Designing a nanobody against a HicB-like antitoxin

The target is a HicB-like antitoxin of toxin-antitoxin system domain-containing protein, possibly a single domain of it: MEKFQVIKNGIVFELEPEEEGGFTITAPSLPGCISYGKTIDEALEMIKDAMRGWLEVAKEEGIDIPEEVEKAVFVTH

The starting nanobody, numbered sequentially along its chain, is: EVQVVESGGGLVQPGGSLRLSCAASGFTSSSFIMAMGWYRQAPGNQHERVAIIYSGGGTLYPDSVKGRFTISRDNAKNTGYLQMNSLKSEDTAVYYCATLLVRRGLKPKTYWGQGTQVTVSS

Predicted structure:
Amino acid sequence: MEKFQVIKNGIVFELEPEEEGGFTITAPSLPGCISYGKTIDEALEMIKDAMRGWLEVAKEEGIDIPEEVEKAVFVTH
Amino acid sequence: EVQVVESGGGLVQPGGSLRLSCAASGFTSSSFIMAMGWYRQAPGNQHERVAIIYSGGGTLYPDSVKGRFTISRDNAKNTGYLQMNSLKSEDTAVYYCATLLVRRGLKPKTYWGQGTQVTVSS
Repeated sequence: MEKFQVIKNGIVFELEPEEEGGFTITAPSLPGCISYGKTIDEALEMIKDAMRGWLEVAKEEGIDIPEEVEKAVFVTH
Repeated sequence: EVQVVESGGGLVQPGGSLRLSCAASGFTSSSFIMAMGWYRQAPGNQHERVAIIYSGGGTLYPDSVKGRFTISRDNAKNTGYLQMNSLKSEDTAVYYCATLLVRRGLKPKTYWGQGTQVTVSS
């Protein structure tokens, strides 16, 4: 199965279907940010915690964080 | 320095159970464990992914262990666990823990333990 991309809230995600079912999901703009979901929608939800953890480490380094990423992880209603 | 250490391997009869532990240490407070996983390798075979748990709690298992093995993690202790039930002779292998770490000032990196032997035999 081939990898494919999904754009949500201005963020590009790369999804890889797994032989066991479900999708491994990465955020290419955040090296090392990875998660997994049994469906595409679940993968998109699950990677939020990975992005939050990645961003917490990045903020301590002073690395620029794209606004759309920060909104996707830290947005409240 | 970052260390990953497995424990809990041993000899068990078919149908038995074992619990493996994977302790990660030696990193700063500016560290995030993105994923922890277990891989295994039997003599003469390729290594096989056995279980992965991601920071948000999502888990991935191959069909060969699904329903028999359960991965979990204790974030406060930086430790992962693999509960192996209903063990079969084909589960005999060296089991390795892998920990994907995101750290301040360093590229993301996977750290591997030394391996722990699991033997399922009558």

All structures and binding outcomes here are computed predictions, and none has been measured.

Q: Should the binder's Met34→Val variant bind the target worse than the starting design?

A: No, it is predicted to bind better, and the swap is carried forward. In CDR1, Met34 rests against the target's Cys33, Ala50 and Trp54, whereas the shorter valine meets target Ile34 on a strand. The binder also gains contacts from Phe32 to target Ala50 and from Leu106 to target Val57, so a compact nonpolar side chain may let these residues settle closer.

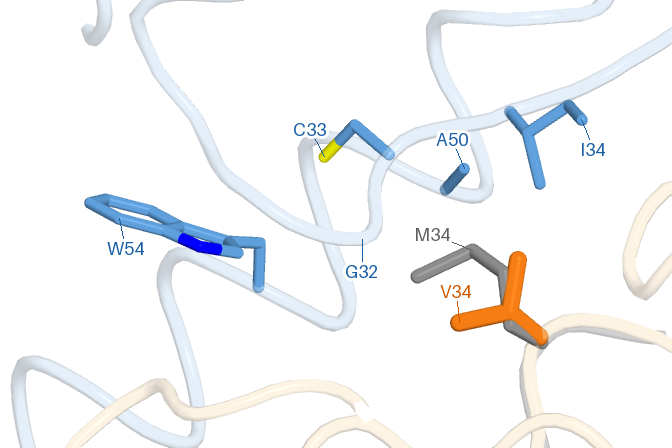
Met34→Val near target Cys33, Ile34, Ala50 and Trp54, with the old side chain gray, the new one orange and target residues blue. Each close-up shows one of several predicted models, with close polar atoms joined by dashes; some don't hold up in repeat predictions, and the text doesn't count them.

Q: Does Phe32→Gly/Val34→Ser/Arg104→Ser hurt binding to the target?

A: Yes, predicted binding suffers greatly, and the swaps are dropped. Glycine gives up the ring that lay against target Ala50 and Gly53. Ser34 trades nonpolar contact with target Ile34 for a hydrogen bond to the backbone of target Gly32, and CDR3 loses its salt bridge to target Glu61. A new hydrogen bond from binder Ser31 to target Glu56 apparently cannot offset these combined losses.

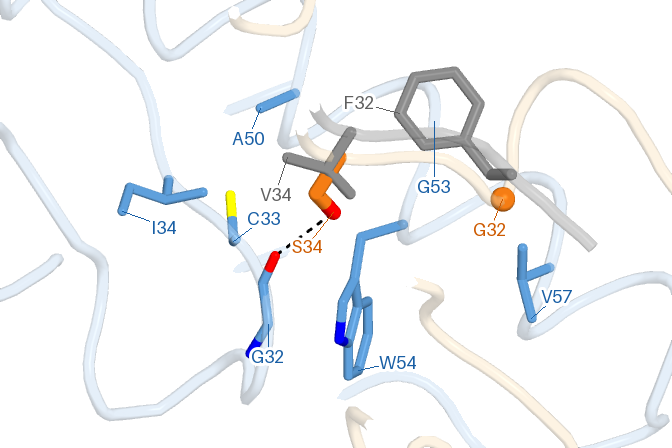
Phe32→Gly/Val34→Ser beside target Gly32, Ile34, Ala50 and Gly53.

Q: Does the Ser30→Thr/Phe32→Pro/Met36→Ser variant gain or lose affinity?

A: It loses a great deal of predicted affinity and is set aside. Before these CDR1 swaps, Ser30 hydrogen-bonds to target Glu60 and Glu61, Phe32 covers target Ala50 and Gly53, and Met36 has no consistent target partner. The variant cannot be placed reliably on the target. A change in loop shape is plausible, but no single swap can be blamed.

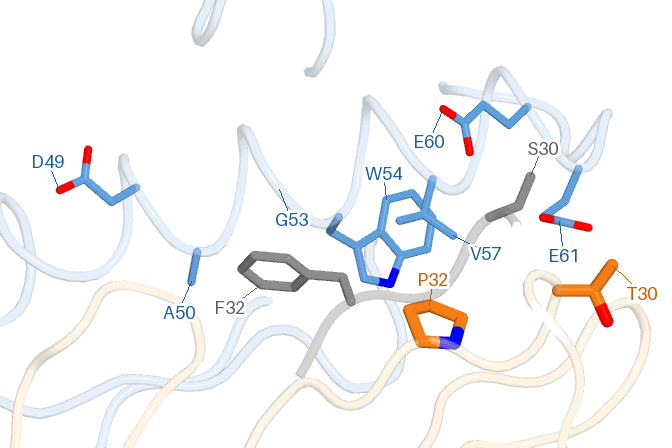
Ser30→Thr/Phe32→Pro with target Ala50, Gly53, Glu60 and Glu61.

Q: Does Val34→Met/Gly58→Asn/Arg103→Thr compromise binding relative to the best design so far?

A: No, it is a predicted improvement, and all three swaps are kept. In CDR2, Gly58 only grazes target Met46. Asn58 lies against it and uses its amide to hydrogen-bond with target Ser35 and the backbone of Tyr36. The restored Met34 meets target Gly32, Cys33, Ala50 and Trp54, while position 103 in CDR3 stays peripheral.

Elsewhere, binder Arg104 gains a salt bridge to target Glu60, though binder Phe32 and Leu106 lose some helix contacts. Asn58 is an attractive explanation, especially as valine earlier beat methionine at 34, but this round does not isolate it.

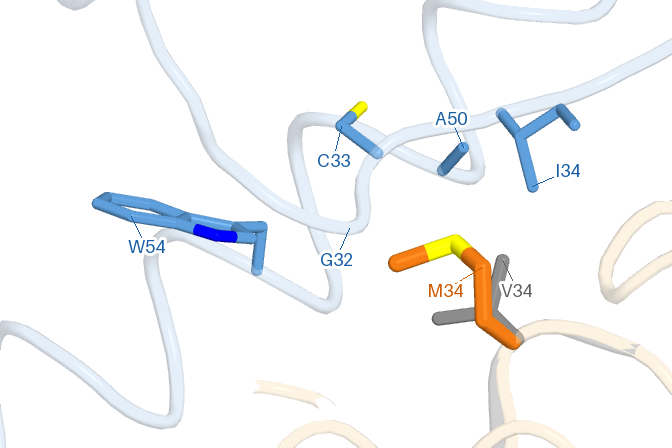
Val34→Met among target Gly32, Cys33, Ile34, Ala50 and Trp54.

Q: Should Phe32→Ser/Tyr54→Gly bind worse than the best design so far?

A: Yes, it is expected to bind far worse, so neither swap stays. Tyr54 in CDR2 spreads across the target strand at Ile34, Ser35 and Tyr36, while Phe32 covers target Gly53 on a helix. Without these rings, no dependable binding arrangement emerges, probably because serine and glycine cannot replace such broad surfaces.

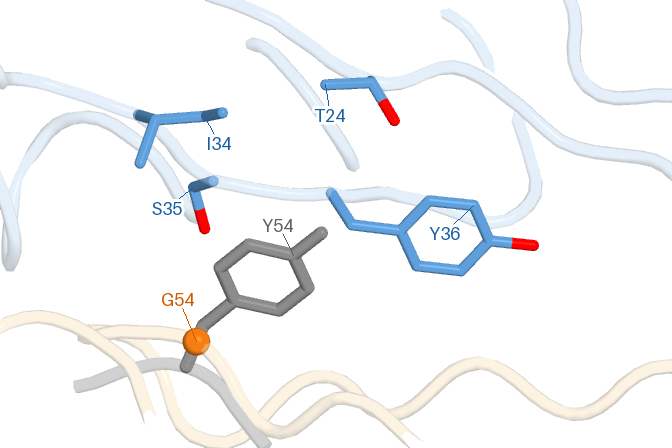
Tyr54→Gly, laid onto the earlier design's pose, beside target Ile34, Ser35 and Tyr36.

Q: Would Ser31→Trp/Arg104→Glu hurt binding?

A: No, it actually helps in the prediction, and both swaps are carried forward. Trp31 in CDR1 only brushes target Val57, as serine did. Glu104 gives up salt bridges to target Glu60 and Glu61 and puts a negative charge near Glu61, which would normally be unfavorable.

These direct contacts do not explain the gain. Binder Ser30 does gain close contact with both glutamates and a hydrogen bond to Glu61, so the benefit may be indirect.

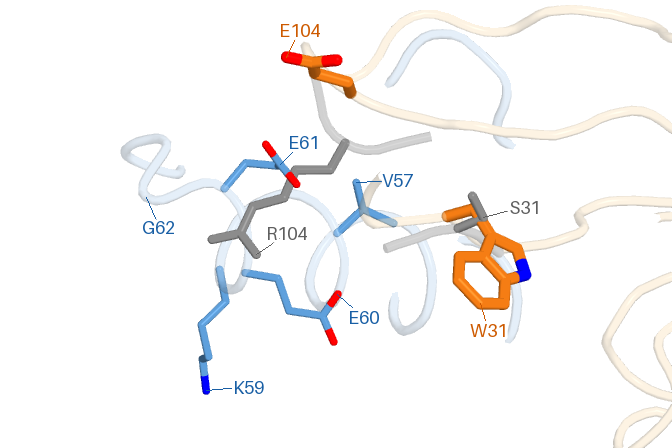
Ser31→Trp/Arg104→Glu near target Val57, Glu60 and Glu61.

Q: Is affinity gained or lost with Phe32→Leu/Tyr61→Phe?

A: Predicted affinity is lost, and the pair is dropped. Leu32 still meets target Gly53 and also reaches Val57, while position 61 in CDR2 hardly engages target Glu20 with either ring. Despite some new contacts elsewhere, binder Ser30 loses its hydrogen bond to target Glu60, and binder Met34 parts from target Trp54. The cost may lie in these shifts around the interface.

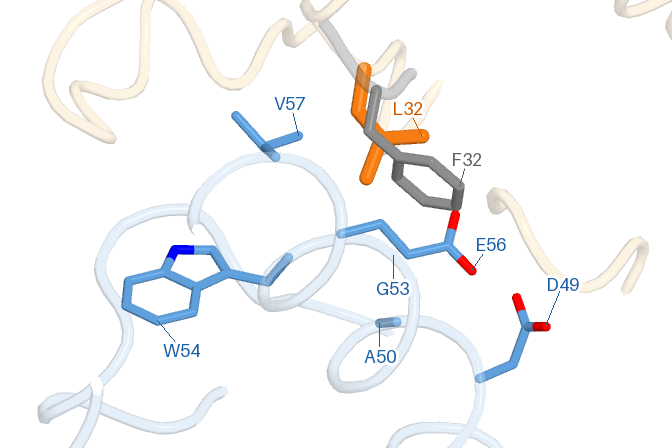
Phe32→Leu beside target Gly53, Trp54 and Val57.

Q: Does Asn58→Gly/Glu104→Arg compromise binding?

A: Yes, modelled binding is weaker, so Asn58 and Glu104 remain. Glycine surrenders the hydrogen bonds to target Ser35 and Tyr36 and most of the contact with Met46. Arg104 lies against target Glu61 without recovering its salt bridges. This fits a useful role for the asparagine, although the two reversals cannot be separated.

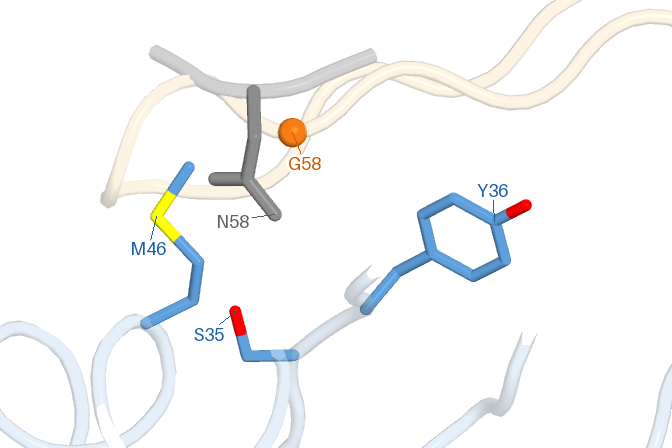
Asn58→Gly with target Ser35, Tyr36 and Met46.

Q: Should we expect Met34→Tyr/Tyr54→Leu to bind worse than the best design so far?

A: Yes, the prediction is far worse, and the variant is discarded. It has no trustworthy placement, so its contacts are unknown. A rigid tyrosine may crowd the space that flexible Met34 occupies by target Cys33, Ala50 and Trp54. Leucine may also cover the target strand less well than the flat ring of Tyr54.

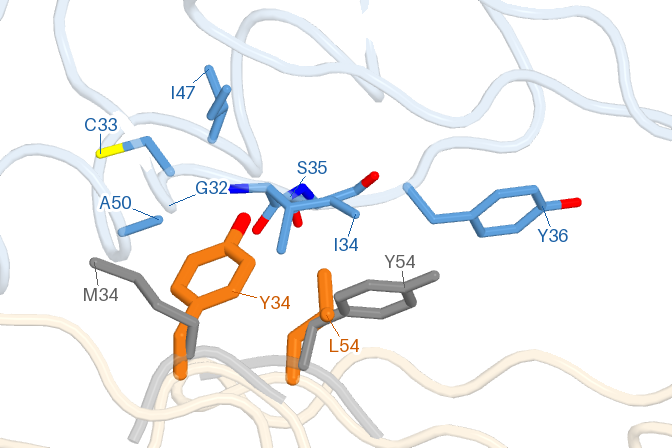
Met34→Tyr/Tyr54→Leu, laid onto the earlier design's pose, near target Cys33, Ile34, Tyr36 and Ala50.

Q: Does Phe32→Pro/Met34→Ala gain or lose affinity for the target?

A: It loses computed affinity and is not kept. Pro32 makes no lasting contact where phenylalanine covered target Gly53. Ala34 merely skims target Gly32 and Ile34, giving up methionine's reach to Cys33, Ala50 and Trp54. Binder Gly105 gains a backbone hydrogen bond to target Glu61 as Ser30 loses its own. An underfilled nonpolar patch could explain the decline.

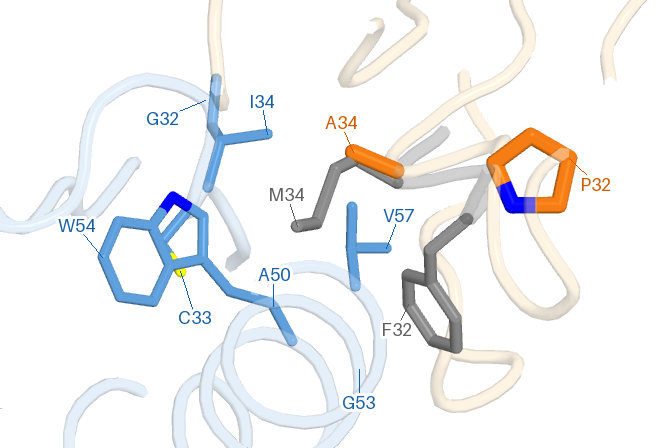
Phe32→Pro/Met34→Ala among target Gly32, Ile34, Ala50, Gly53 and Trp54.

Q: Does Phe32→Glu/Tyr54→Ile raise or lower affinity?

A: It lowers predicted affinity sharply, and the best design so far stands. The rings that met target Gly53 and the Ile34 to Tyr36 strand are both gone, and no convincing complex forms in the prediction. Glutamate might be repelled by nearby target Asp49, and branched isoleucine may be a poor substitute for an aromatic face.

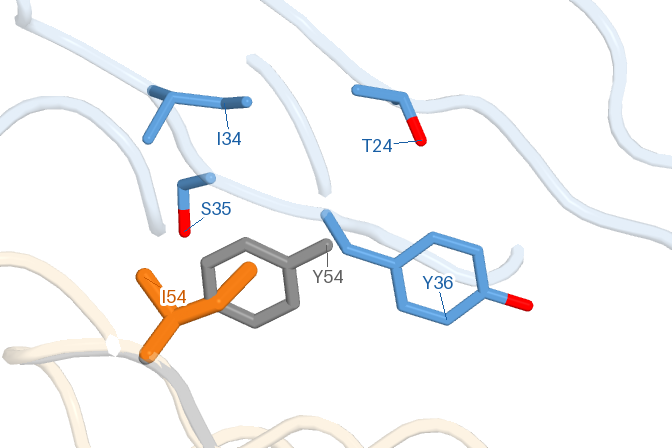
Tyr54→Ile, laid onto the earlier design's pose, with target Thr24, Ile34, Ser35 and Tyr36.

Q: Is binding compromised by Phe32→Arg/Tyr54→Glu?

A: Yes, predicted binding is severely compromised, and both swaps are dropped. Charged side chains replace the same two rings, and the binder's position again becomes uncertain. Burying charges against target Gly53 and the strand would probably be costly. Every replacement of Tyr54 so far fares badly, though each comes with a second swap.

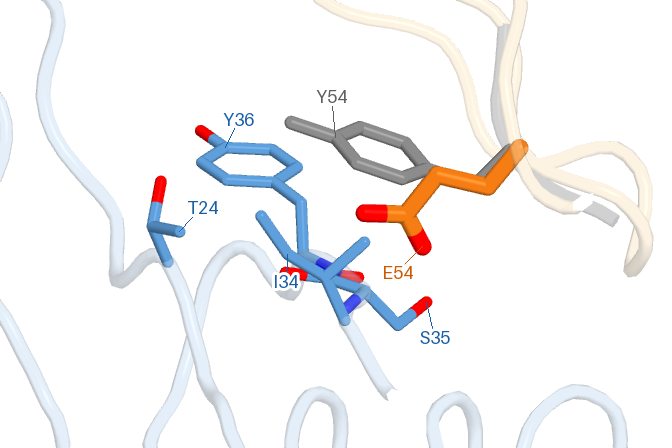
Tyr54→Glu, laid onto the earlier design's pose, next to target Ile34, Ser35 and Tyr36.

Q: Should Leu106→Gly/Pro108→Gly bind worse than the best design so far?

A: Yes, it is predicted to bind far worse, so both CDR3 residues stay as they are. Leu106 nestles among target Trp54, Val57, Ala58 and Ile63, and Pro108 sits against target Pro31 and Gly32. Gly106 offers only a backbone hydrogen bond to Trp54, and Gly108 scarcely reaches the target loop. Lost hydrophobic contact and a floppier CDR3 are both likely contributors.

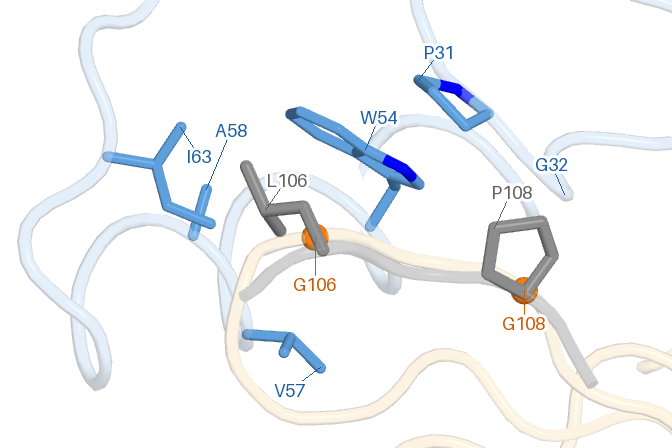
Leu106→Gly/Pro108→Gly with target Pro31, Gly32, Trp54, Val57, Ala58 and Ile63.

Q: Does Met34→Glu/Leu100→Trp hurt binding to the target?

A: No, it is essentially neutral in the prediction, and is not adopted. Glu34 retains contact with target Gly32 and Ala50 but not Cys33 or Trp54. In CDR3, Leu100 just grazes target Gly32 and Ile34, and tryptophan finds no stable partner. Glutamate's carbon chain may partly stand in for methionine, although the swaps could also offset each other.

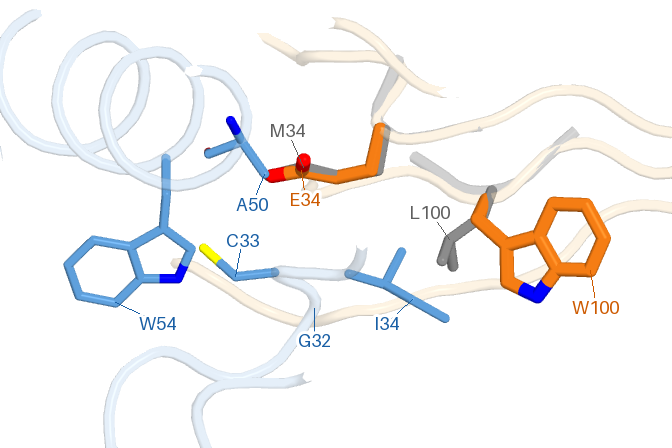
Met34→Glu/Leu100→Trp near target Gly32, Cys33, Ile34, Ala50 and Trp54.

Q: Does Phe32→Pro by itself gain or lose affinity?

A: Neither; predicted affinity is about unchanged, and Phe32 stays. Here proline lies against target Gly53 and Val57, so an aromatic ring is not essential. The earlier decline with Phe32→Pro/Met34→Ala therefore points to the alanine, at least alongside proline. It also suggests that proline alone may not explain the result for Ser30→Thr/Phe32→Pro/Met36→Ser, though that round began from a different design.

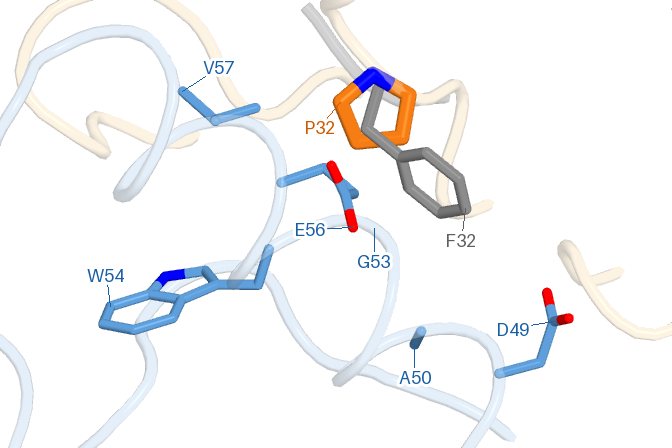
Phe32→Pro beside target Ala50, Gly53 and Val57.

Q: Does Phe32→Tyr compromise binding relative to the best design so far?

A: No, it is predicted to roughly match it, and phenylalanine is retained. The ring still covers target Gly53, and the added hydroxyl hydrogen-bonds to target Asp49. That bond may only repay the cost of taking both polar groups away from water.

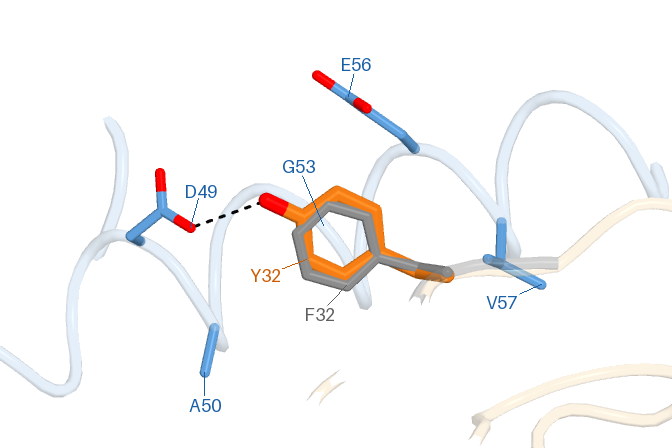
Phe32→Tyr with target Asp49, Gly53 and Val57.

Q: Should Phe32→Leu/Ser55→Gly/Tyr61→Phe bind worse than the best design so far?

A: Yes, it is expected to bind worse and is set aside. Leu32 keeps contact with target Gly53, and Phe61 remains at the fringe near target Glu20. In CDR2, Gly55 loses serine's hydrogen bond to target Asp49, although the backbone of binder Gly56 supplies another. Binder Ser30 again loses its bond to target Glu60. Since Phe32→Leu/Tyr61→Phe already fares worse, the decline cannot be pinned on Ser55→Gly.

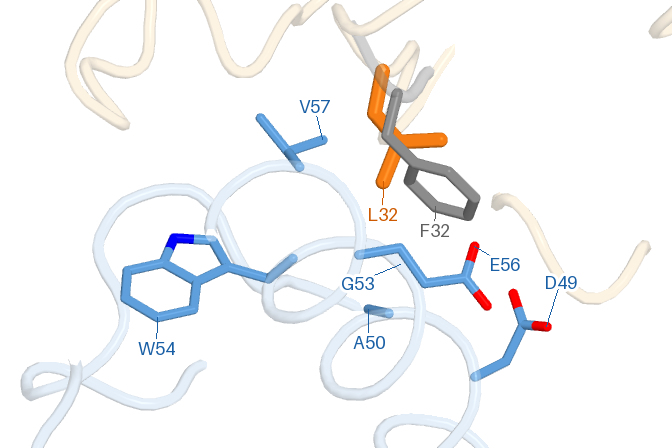
Phe32→Leu near target Asp49, Gly53 and Val57.

The best design overall carries Ser31→Trp/Gly58→Asn/Arg103→Thr/Arg104→Glu, with methionine back at 34. It has a confidently modelled interface and is predicted to bind far better than the starting nanobody.

Its sequence is: EVQVVESGGGLVQPGGSLRLSCAASGFTSSWFIMAMGWYRQAPGNQHERVAIIYSGGNTLYPDSVKGRFTISRDNAKNTGYLQMNSLKSEDTAVYYCATLLVTEGLKPKTYWGQGTQVTVSS

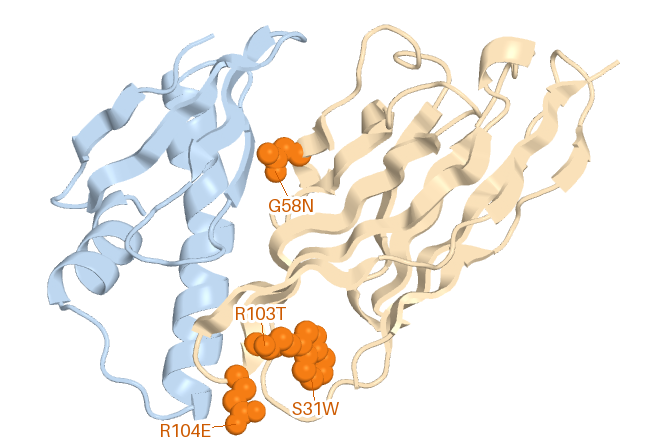
The whole final complex, with the target pale blue, the binder pale orange and side chains that differ from the start as orange spheres.

The predictions favor a binder that covers both the target's Ile34 to Tyr36 strand and the helical surface around its Trp54. On the strand, they favor aromatic Tyr54 and hydrogen-bonding Asn58 in the binder. In CDR3, they favor hydrophobic Leu106 against target Trp54, Val57, Ala58 and Ile63, with Pro108 against target Pro31 and Gly32. These preferences are inferred from combined swaps. Polar contacts complete the modelled interface: binder Ser30 with target Glu60 and Glu61, Ser55 with target Asp49, and the untested framework residue Arg49 with target Glu18 and Glu20.

Binder position 34 appears to suit a medium-sized side chain such as methionine or valine, with glutamate tolerated in one pairing. Position 32 accepts phenylalanine, tyrosine or proline, and position 104 does not need a salt bridge. The predictions argue against replacing Tyr54, reducing Asn58 or the Leu106 and Pro108 pair to glycine, or combining Leu32 with Phe61, and they disfavor the variants with alanine, serine or tyrosine at 34.